Mutational analysis of a minibinder against a Streptococcus polyprenyl synthetase family protein

Target sequence: SDEVINHLRQAGQLVGLAFQVRDDILDVTATFEEIGKTPQKDILAEKSTYPALMGLEASKVFLADSLNQAINELDQVAKQVPFSTEKIKEIIESLR

Starting binder sequence: NEEEERERRIRYVEEIIELLREFARKQGLPEEEVEFLISLFDFGNGRSKLFIKFVIVAAQEILEYLRREFGDDEDFREFERKVERILFELEQ

Modelled complex:
């Protein structure tokens, strides 16, 4: 039971992190469209964002991994309780 | 502004949790079961509109779960009506 609660807590933390990473990626992508090319490193480095800290492509991989981990945590919950996680997983998949 | 909306969302979640605790106390639900149900609200942190979707889904799943045993109980029906009103307000 504490294990199930911990899985839910971890899934929620991963989703919250994914929100932030996803917003950062979208912001960088919008800037690219305005300039017509990938923003220079020094412009990105003045923003304390995930692409500025780890790079854009790495941020995309990190986002996908975070979402996959959240789904895995929810699958662990579904194994132990009679609770459907399908609607929650659909919301998580919409972040991709 | 977005900070005010985030605080509003969090306050509504807290209200749903308090309603759940009150219902659970009246029915004598095991504390472990109550803590599990409350944990369903741990998705997101109020930072985006998708938090609302998680809250609505969590609340709906809790209502469906409890309805299997308490569907004809008047305390449950009152709890359900109050939660559904909060969900309606969240969607505004």
């Amino acid at each position: 039971s504490d294990e199930v609660i911990n899985h839910l807590r971890q899934a929620g933390q991963l989703v919250g992190l994914a929100f932030q990473v996803r917003d950062d990626i979208l912001d960088v992508t919008a800037t690219f469209e305005e300039i017509g090319k990938t923003p220079q490193k020094d412009i990105l480095a003045e923003k304390s964002t995930y692409p500025a800290l780890m790079g854009l492509e790495a941020s995309k991989v990190f986002l996908a991994d975070s979402l996959n981990q959240a789904i895995n945590e929810l699958d662990q919950v579904a194994k132990q309780v009679p609770f459907s996680t399908e609607k929650i997983k659909e919301i998580i998949e919409s972040l991709r | 502004n977005e900070e005010e909306e985030r605080e509003r969302r969090i306050r509504y979640v807290e209200e749903i949790i308090e309603l759940l605790r009150e219902f659970a106390r009246k029915q004598g639900l095991p504390e472990e079961e109550v803590e599990f149900l409350i944990s369903l609200f741990d998705f997101g942190n109020g930072r985006s509109k998708l938090f609302i979707k998680f809250v609505i889904v969590a609340a709906q799943e809790i209502l469906e779960y409890l309805r299997r045993e308490f569907g004809d109980d008047e305390d449950f029906r009152e709890f359900e009506r109050k939660v559904e009103r909060i969900l309606f307000e969240l969607e505004q």

All structures and all gains or losses in binding described here were computed, and none was checked by experiment.

The first mutant, Lys53Arg, altered a residue in binder helix 3 that lay against target Ile91. The calculation rated it level with the starting design, which remained the template, the design on which each new mutant was built. Arg53 kept the Ile91 contact, probably because both side chains have a long aliphatic stem.

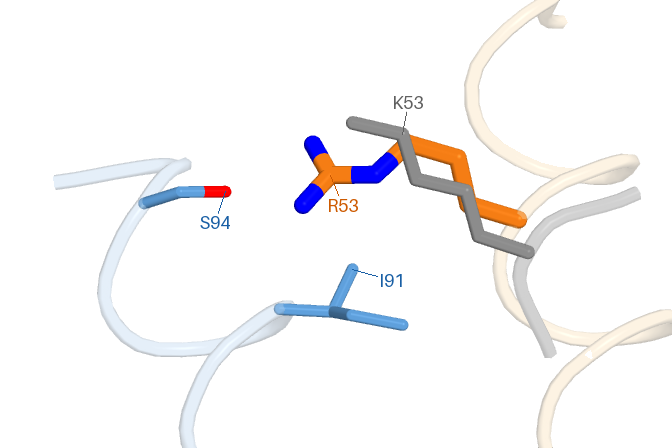
Lys53Arg near target Ile91 and Ser94, with the old side chain in gray, the new one in orange and target residues in blue. The close-ups each come from a single predicted structure, whose polar contacts are dashed; the text follows the consensus of the predictions, so the two can differ.

Phe54Ala/Glu61Asp shortened two side chains in helix 3. Phe54 had sat among target Val15, Phe19, Ile88, Ile91 and Ile92, and Glu61 against Phe83. The mutant was strongly disfavored by the calculation and could not be placed reliably on the target. Removing the ring from a hydrophobic patch was the likelier cause, although the mutations were not separated.

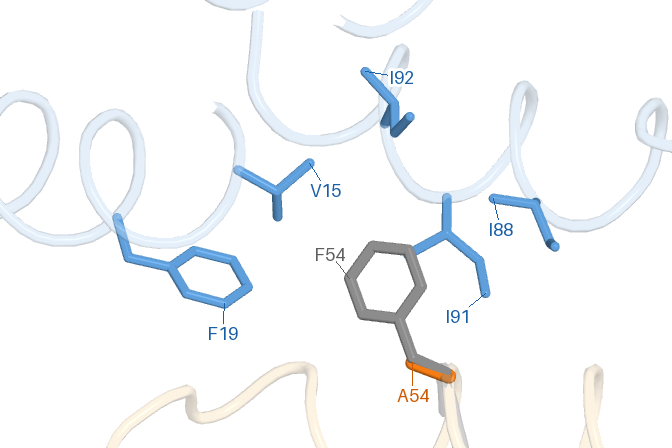
Phe54Ala laid onto the template's pose, with target Val15, Phe19, Ile88, Ile91 and Ile92.

Leu50Phe enlarged a helix 3 residue that touched target Phe19 and Leu95. It made no appreciable difference in silico and was not kept. Phe50 met the same partners, while the hydrogen bond from binder Arg47 to target Gln20 disappeared. The site appeared to accept either hydrophobic side chain.

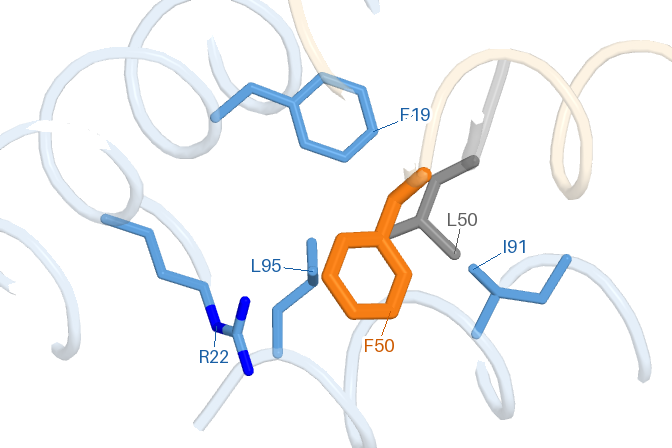
Leu50Phe with target Phe19, Arg22, Ile91 and Leu95.

Leu40Met/Phe43Tyr changed helix 2, where Leu40 had contacted target Leu8 and Phe83, and Phe43 had reached Leu8, Ala11, Gly12, Val15, Leu74 and Ile88. The prediction was essentially a tie, so the template stood. Met40 retained only Leu8, and Tyr43 lay against Gly12 and Gln13. Binder Glu61 gained target Ile88 and binder Arg68 gained Pro82, perhaps offsetting losses that included the Arg47 hydrogen bond.

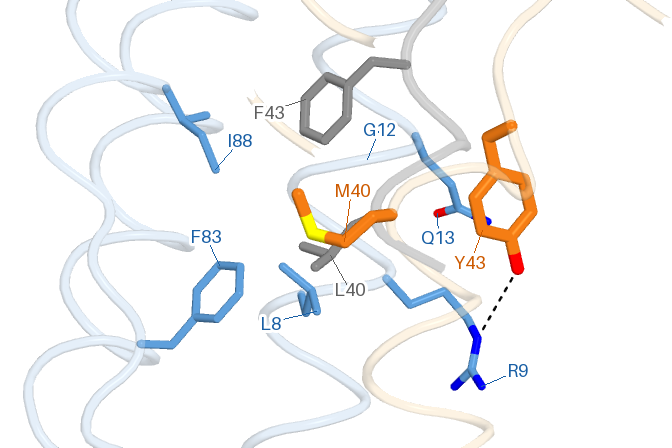
Leu40Met/Phe43Tyr, with the old binder laid onto the new pose, near target Leu8, Gly12, Gln13 and Phe83.

Ser39Val replaced a small helix 2 residue adjoining target Leu8. This mutant underperformed badly in silico, and no dependable binding mode emerged. Branched valine may have crowded the site or suited the helix poorly.

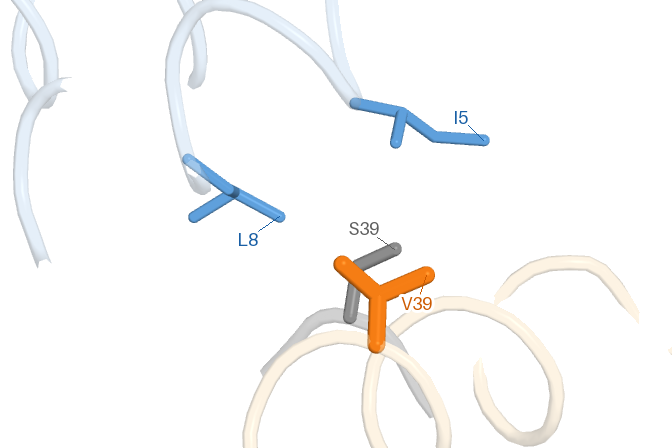
Ser39Val laid onto the template's pose, with target Ile5 and Leu8.

Glu32Lys/Leu40Ala combined a charge reversal at a loop residue that only grazed target Ser1 with truncation of the leucine touching Leu8 and Phe83. It came out ahead in the prediction and became the template. The binder shifted: Lys32 lay against target Ile5, and Ala40 sat on Gly12 and formed a backbone-to-backbone hydrogen bond with it. Binder Glu35 gained a salt bridge to target Arg9, and binder Phe36 added Ala11 and Gly12, though the Arg47 hydrogen bond was among the contacts lost. A small residue facing a glycine plausibly let the helices approach closely, but neither mutation was tested alone.

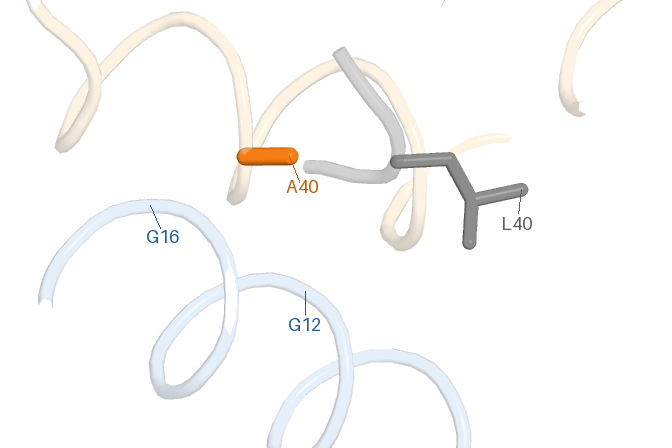
Leu40Ala, with the old binder laid onto the new pose, near target Gly12 and Gly16.

In Gly44Tyr/Phe51Ala, the loop glycine had scarcely reached target Gly16, and the helix 3 phenylalanine had rested on Phe19. The calculation disfavored the pair. Tyr44 found no consistent partner, while Ala51 still touched Phe19. The binder moved, and its Phe36 lost target Ala11, Gly12 and Leu74. New contacts nearer the target's N terminus, including a salt bridge from binder Lys32 to Asp2, apparently did not compensate.

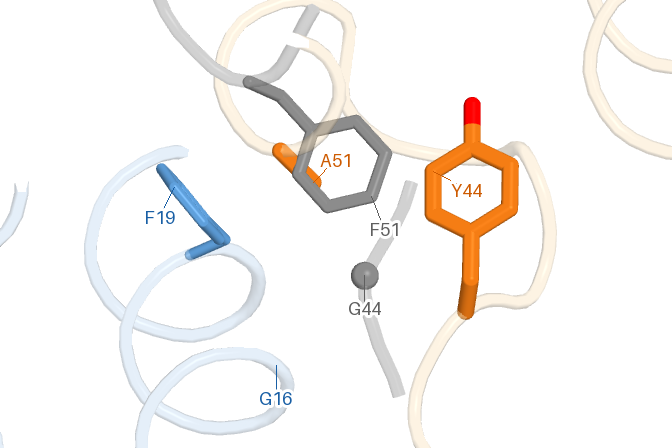
Gly44Tyr/Phe51Ala with target Gly16 and Phe19.

Ser39Asp/Asn45Ile replaced the serine, now against target Gly12 and Gln13, and a loop asparagine hydrogen-bonded to target Asp23. The mutant fell far behind in the prediction, with no credible placement. Either a carboxylate pressed against the target helix or the loss of the asparagine's polar group could have been responsible.

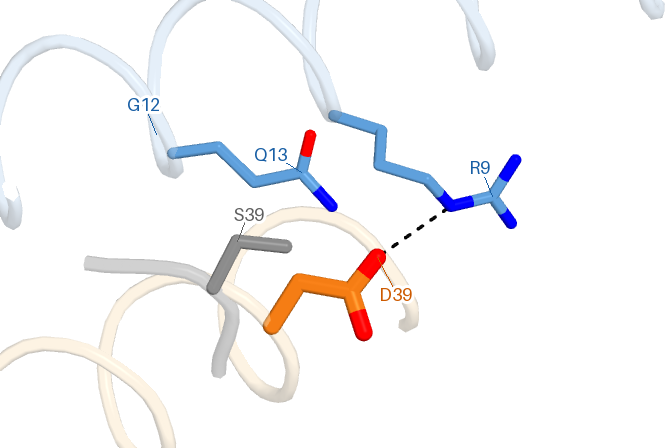
Ser39Asp with target Arg9, Gly12 and Gln13.

Phe36Met/Ala58Lys exchanged the helix 2 ring contacting target Leu8, Ala11, Gly12, Leu74 and Ile88, along with a helix 3 alanine at the margin of Ile88. It underperformed by a wide margin in silico, and its pose was uncertain. Methionine may have filled the ring's space poorly, or lysine may have brought bulk and charge too near a hydrophobic surface.

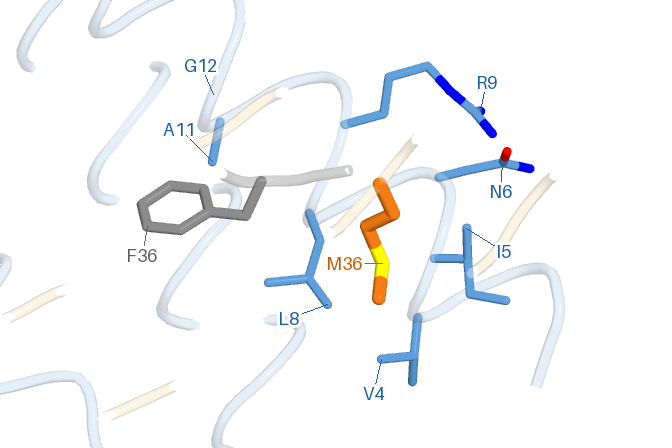
Phe36Met laid onto the template's pose, with target residues including Leu8, Ala11 and Gly12.

Ala40Gln lengthened the residue seated on target Gly12. The calculation strongly disfavored it and gave no trustworthy complex. Leucine and methionine had been accommodated here before the binder shifted, but the newer arrangement probably left no room for a long polar side chain.

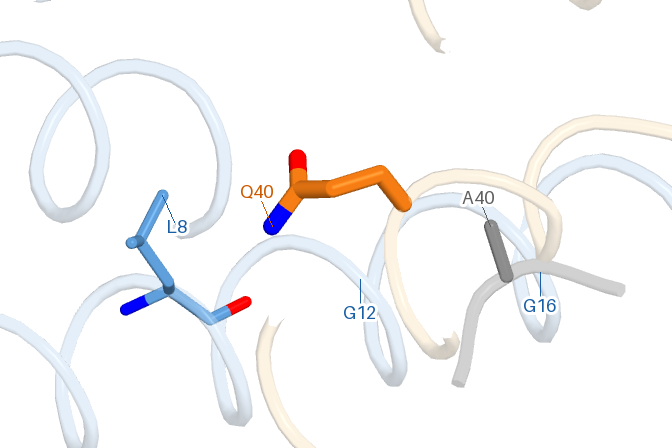
Ala40Gln laid onto the template's pose, with target Leu8, Gly12 and Gly16.

Ala40Gln/Phe51Leu paired that mutation opposite Gly12 with a change to the ring touching target Phe19. It came out far behind the template in the prediction, again without a reliable pose. Because Gln40 alone had the same effect, little could be learned about Leu51.

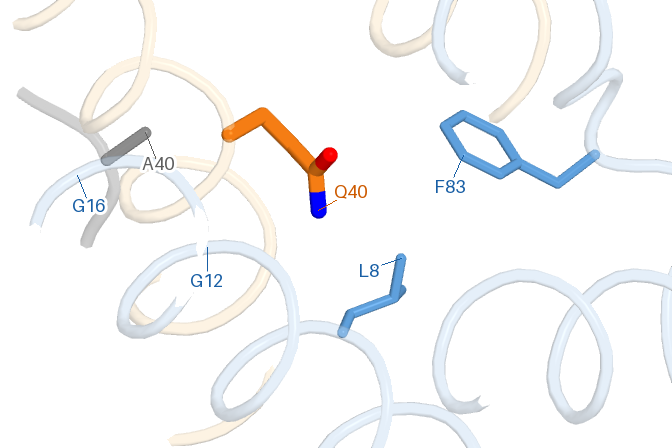
Ala40Gln from the double mutant, laid onto the template's pose, with target Leu8, Gly12, Gly16 and Phe83.

Phe51Glu/Ala58Asn put polar residues in place of those on target Phe19 and at the edge of Ile88. The mutant underperformed in silico. Glu51 and Asn58 made only glancing contact with those partners, and the binder slid so that its Phe36 traded target Ala11, Gly12 and Leu74 for Val4 and Val81. The resemblance to Gly44Tyr/Phe51Ala suggested that Phe51 helped hold the pose, although it was never changed alone.

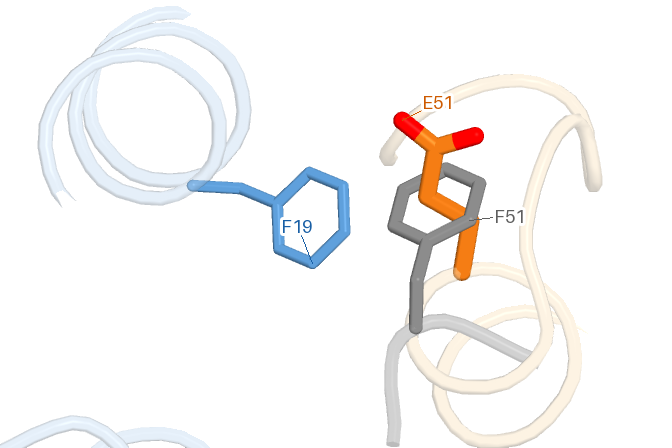
Phe51Glu with target Phe19.

Arg68Leu altered a helix 3 residue lying against target Pro82. It was favored by the calculation and was carried forward. Leu68 kept that contact, and a compact nonpolar side chain presumably suited the proline ring better than a flexible charged one.

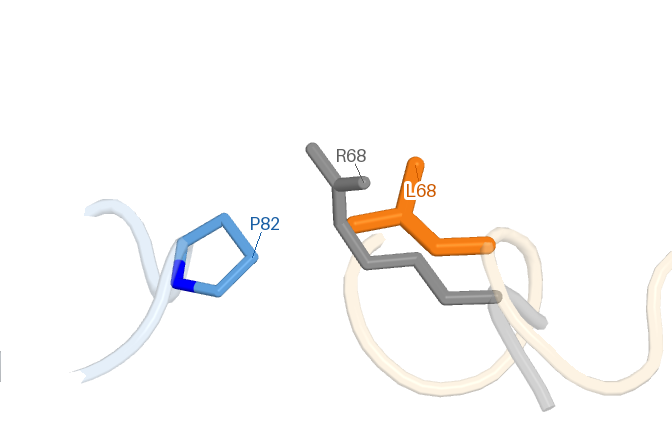
Arg68Leu with target Pro82.

Arg47Val changed a loop residue that no longer had a persistent target partner. The prediction put it far behind the template and could not settle on a pose. The contacts did not explain this result.

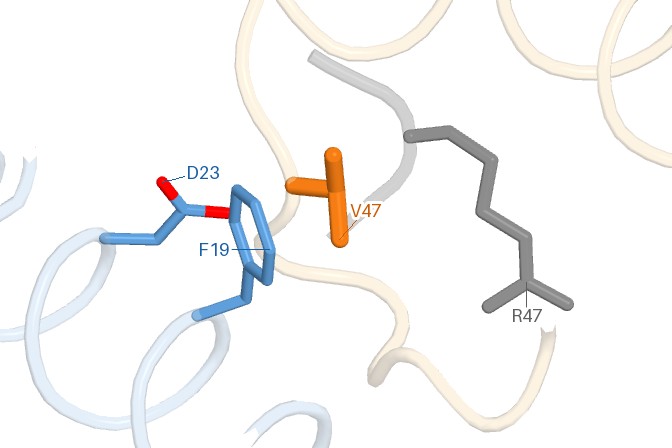
Arg47Val laid onto the template's pose, with target Phe19 and Asp23.

Glu33Tyr replaced a loop residue that just brushed target Leu8. This mutant outperformed the template in silico and took its place. Tyr33 lay against target Leu8 and Phe83, while binder Lys32 gained Leu8 and binder Phe54 gained Ile88. An aromatic ring probably covered this hydrophobic edge better than a carboxylate could.

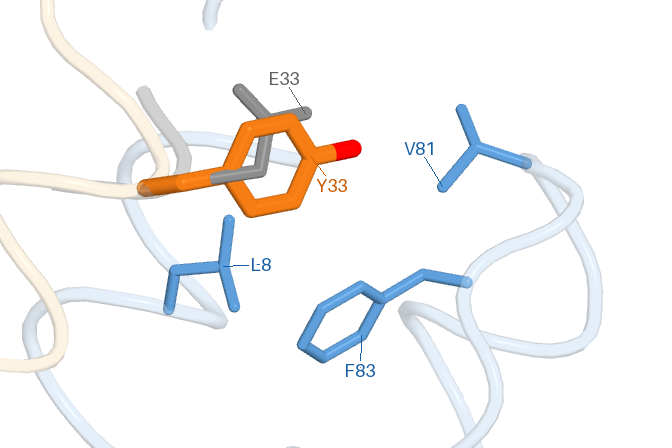
Glu33Tyr with target Leu8, Val81 and Phe83.

Ala40Gly removed the methyl group resting on target Gly12. It was heavily disfavored by the calculation. The backbone hydrogen bond survived, but the packing on Gly12 was lost, as was the contact of binder Ile62 with target Phe83. Alanine seemed to supply just enough bulk, and glycine may also have destabilized helix 2.

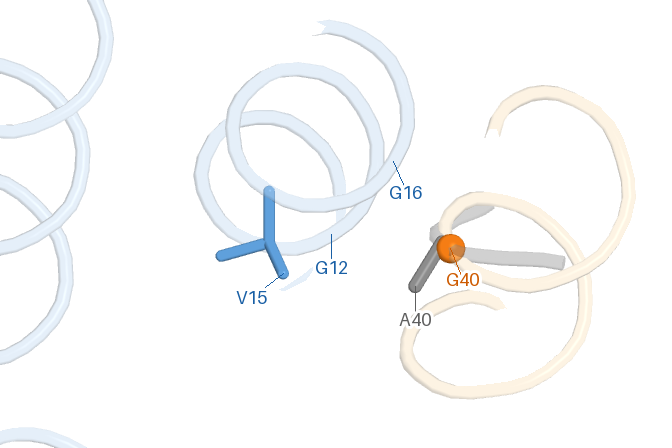
Ala40Gly with target Gly12, Val15 and Gly16.

Phe54His substituted the ring that contacted target Val15, Phe19 and Ile88. The mutant underperformed severely in silico, and no convincing complex was obtained. Together with the earlier mutant containing Ala54, this suggested a need for a large nonpolar side chain, which the smaller, polar imidazole did not meet.

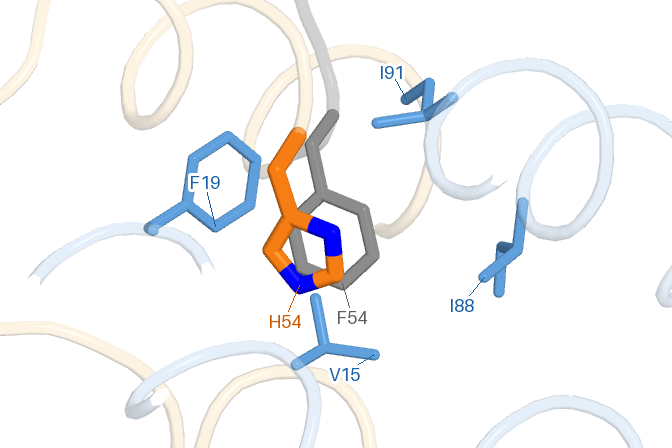
Phe54His with target Val15, Phe19, Ile88 and Ile91.

Arg47Val/Gln60Thr changed a loop residue and a helix 3 residue, neither in steady contact with the target. The pair came out ahead in the prediction and was retained. Neither new residue engaged the target consistently, though binder Phe54 regained Ile91. The contacts offered no clear explanation. Arg47Val alone had fared very poorly before Tyr33 was present, so its effect may have depended on Thr60, Tyr33 or both.

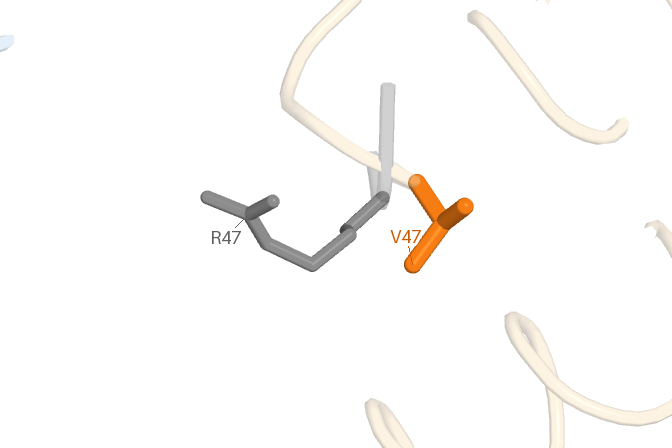
Arg47Val, with no target residue close enough to be drawn.

The best design overall carried Glu32Lys/Glu33Tyr/Leu40Ala/Arg47Val/Gln60Thr/Arg68Leu. It far outperformed the starting design in silico, and its interface was modelled with confidence.

Final binder sequence: NEEEERERRIRYVEEIIELLREFARKQGLPEKYVEFLISAFDFGNGVSKLFIKFVIVAATEILEYLRLEFGDDEDFREFERKVERILFELEQ

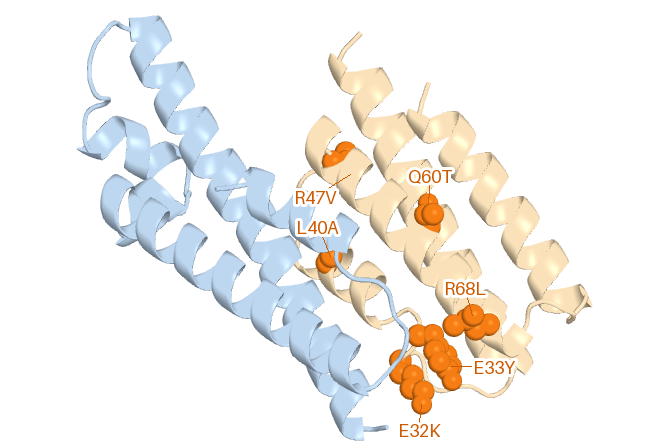
The final complex, with the target in pale blue, the binder in pale orange and side chains that differ from the start as orange spheres.

Overall, the predictions favored a largely hydrophobic interface formed by binder helices 2 and 3. Large nonpolar residues carried it: Phe54 against target Val15, Phe19 and Ile91, and Phe36 against Leu8, Ala11, Gly12, Leu74 and Ile88. Leu50 and Phe51 covered target Phe19, and Val57 met Ile88 and Ile91, although the evidence for Phe36 and Phe51 came only from double mutants and Val57 was never varied. Opposite target Gly12, small residues were preferred, with serine at binder position 39 and alanine at 40. At the edges, the calculation favored leucine at 68 against target Pro82 and tyrosine at 33, though the tyrosine's contacts with Leu8 and Phe83 were not evident in the final model. Polar support came from a salt bridge between binder Glu35 and target Arg9 and a backbone hydrogen bond from binder Asn45 to Gln20.

The predictions argued against valine at binder position 39, glutamine or glycine at 40, and smaller or more polar replacements for the interface phenylalanines at 36, 51 and 54. Phenylalanine at 50 and arginine at 53 brought no computed gain, and position 47 showed that even a residue without steady target contacts could not be assumed free to change.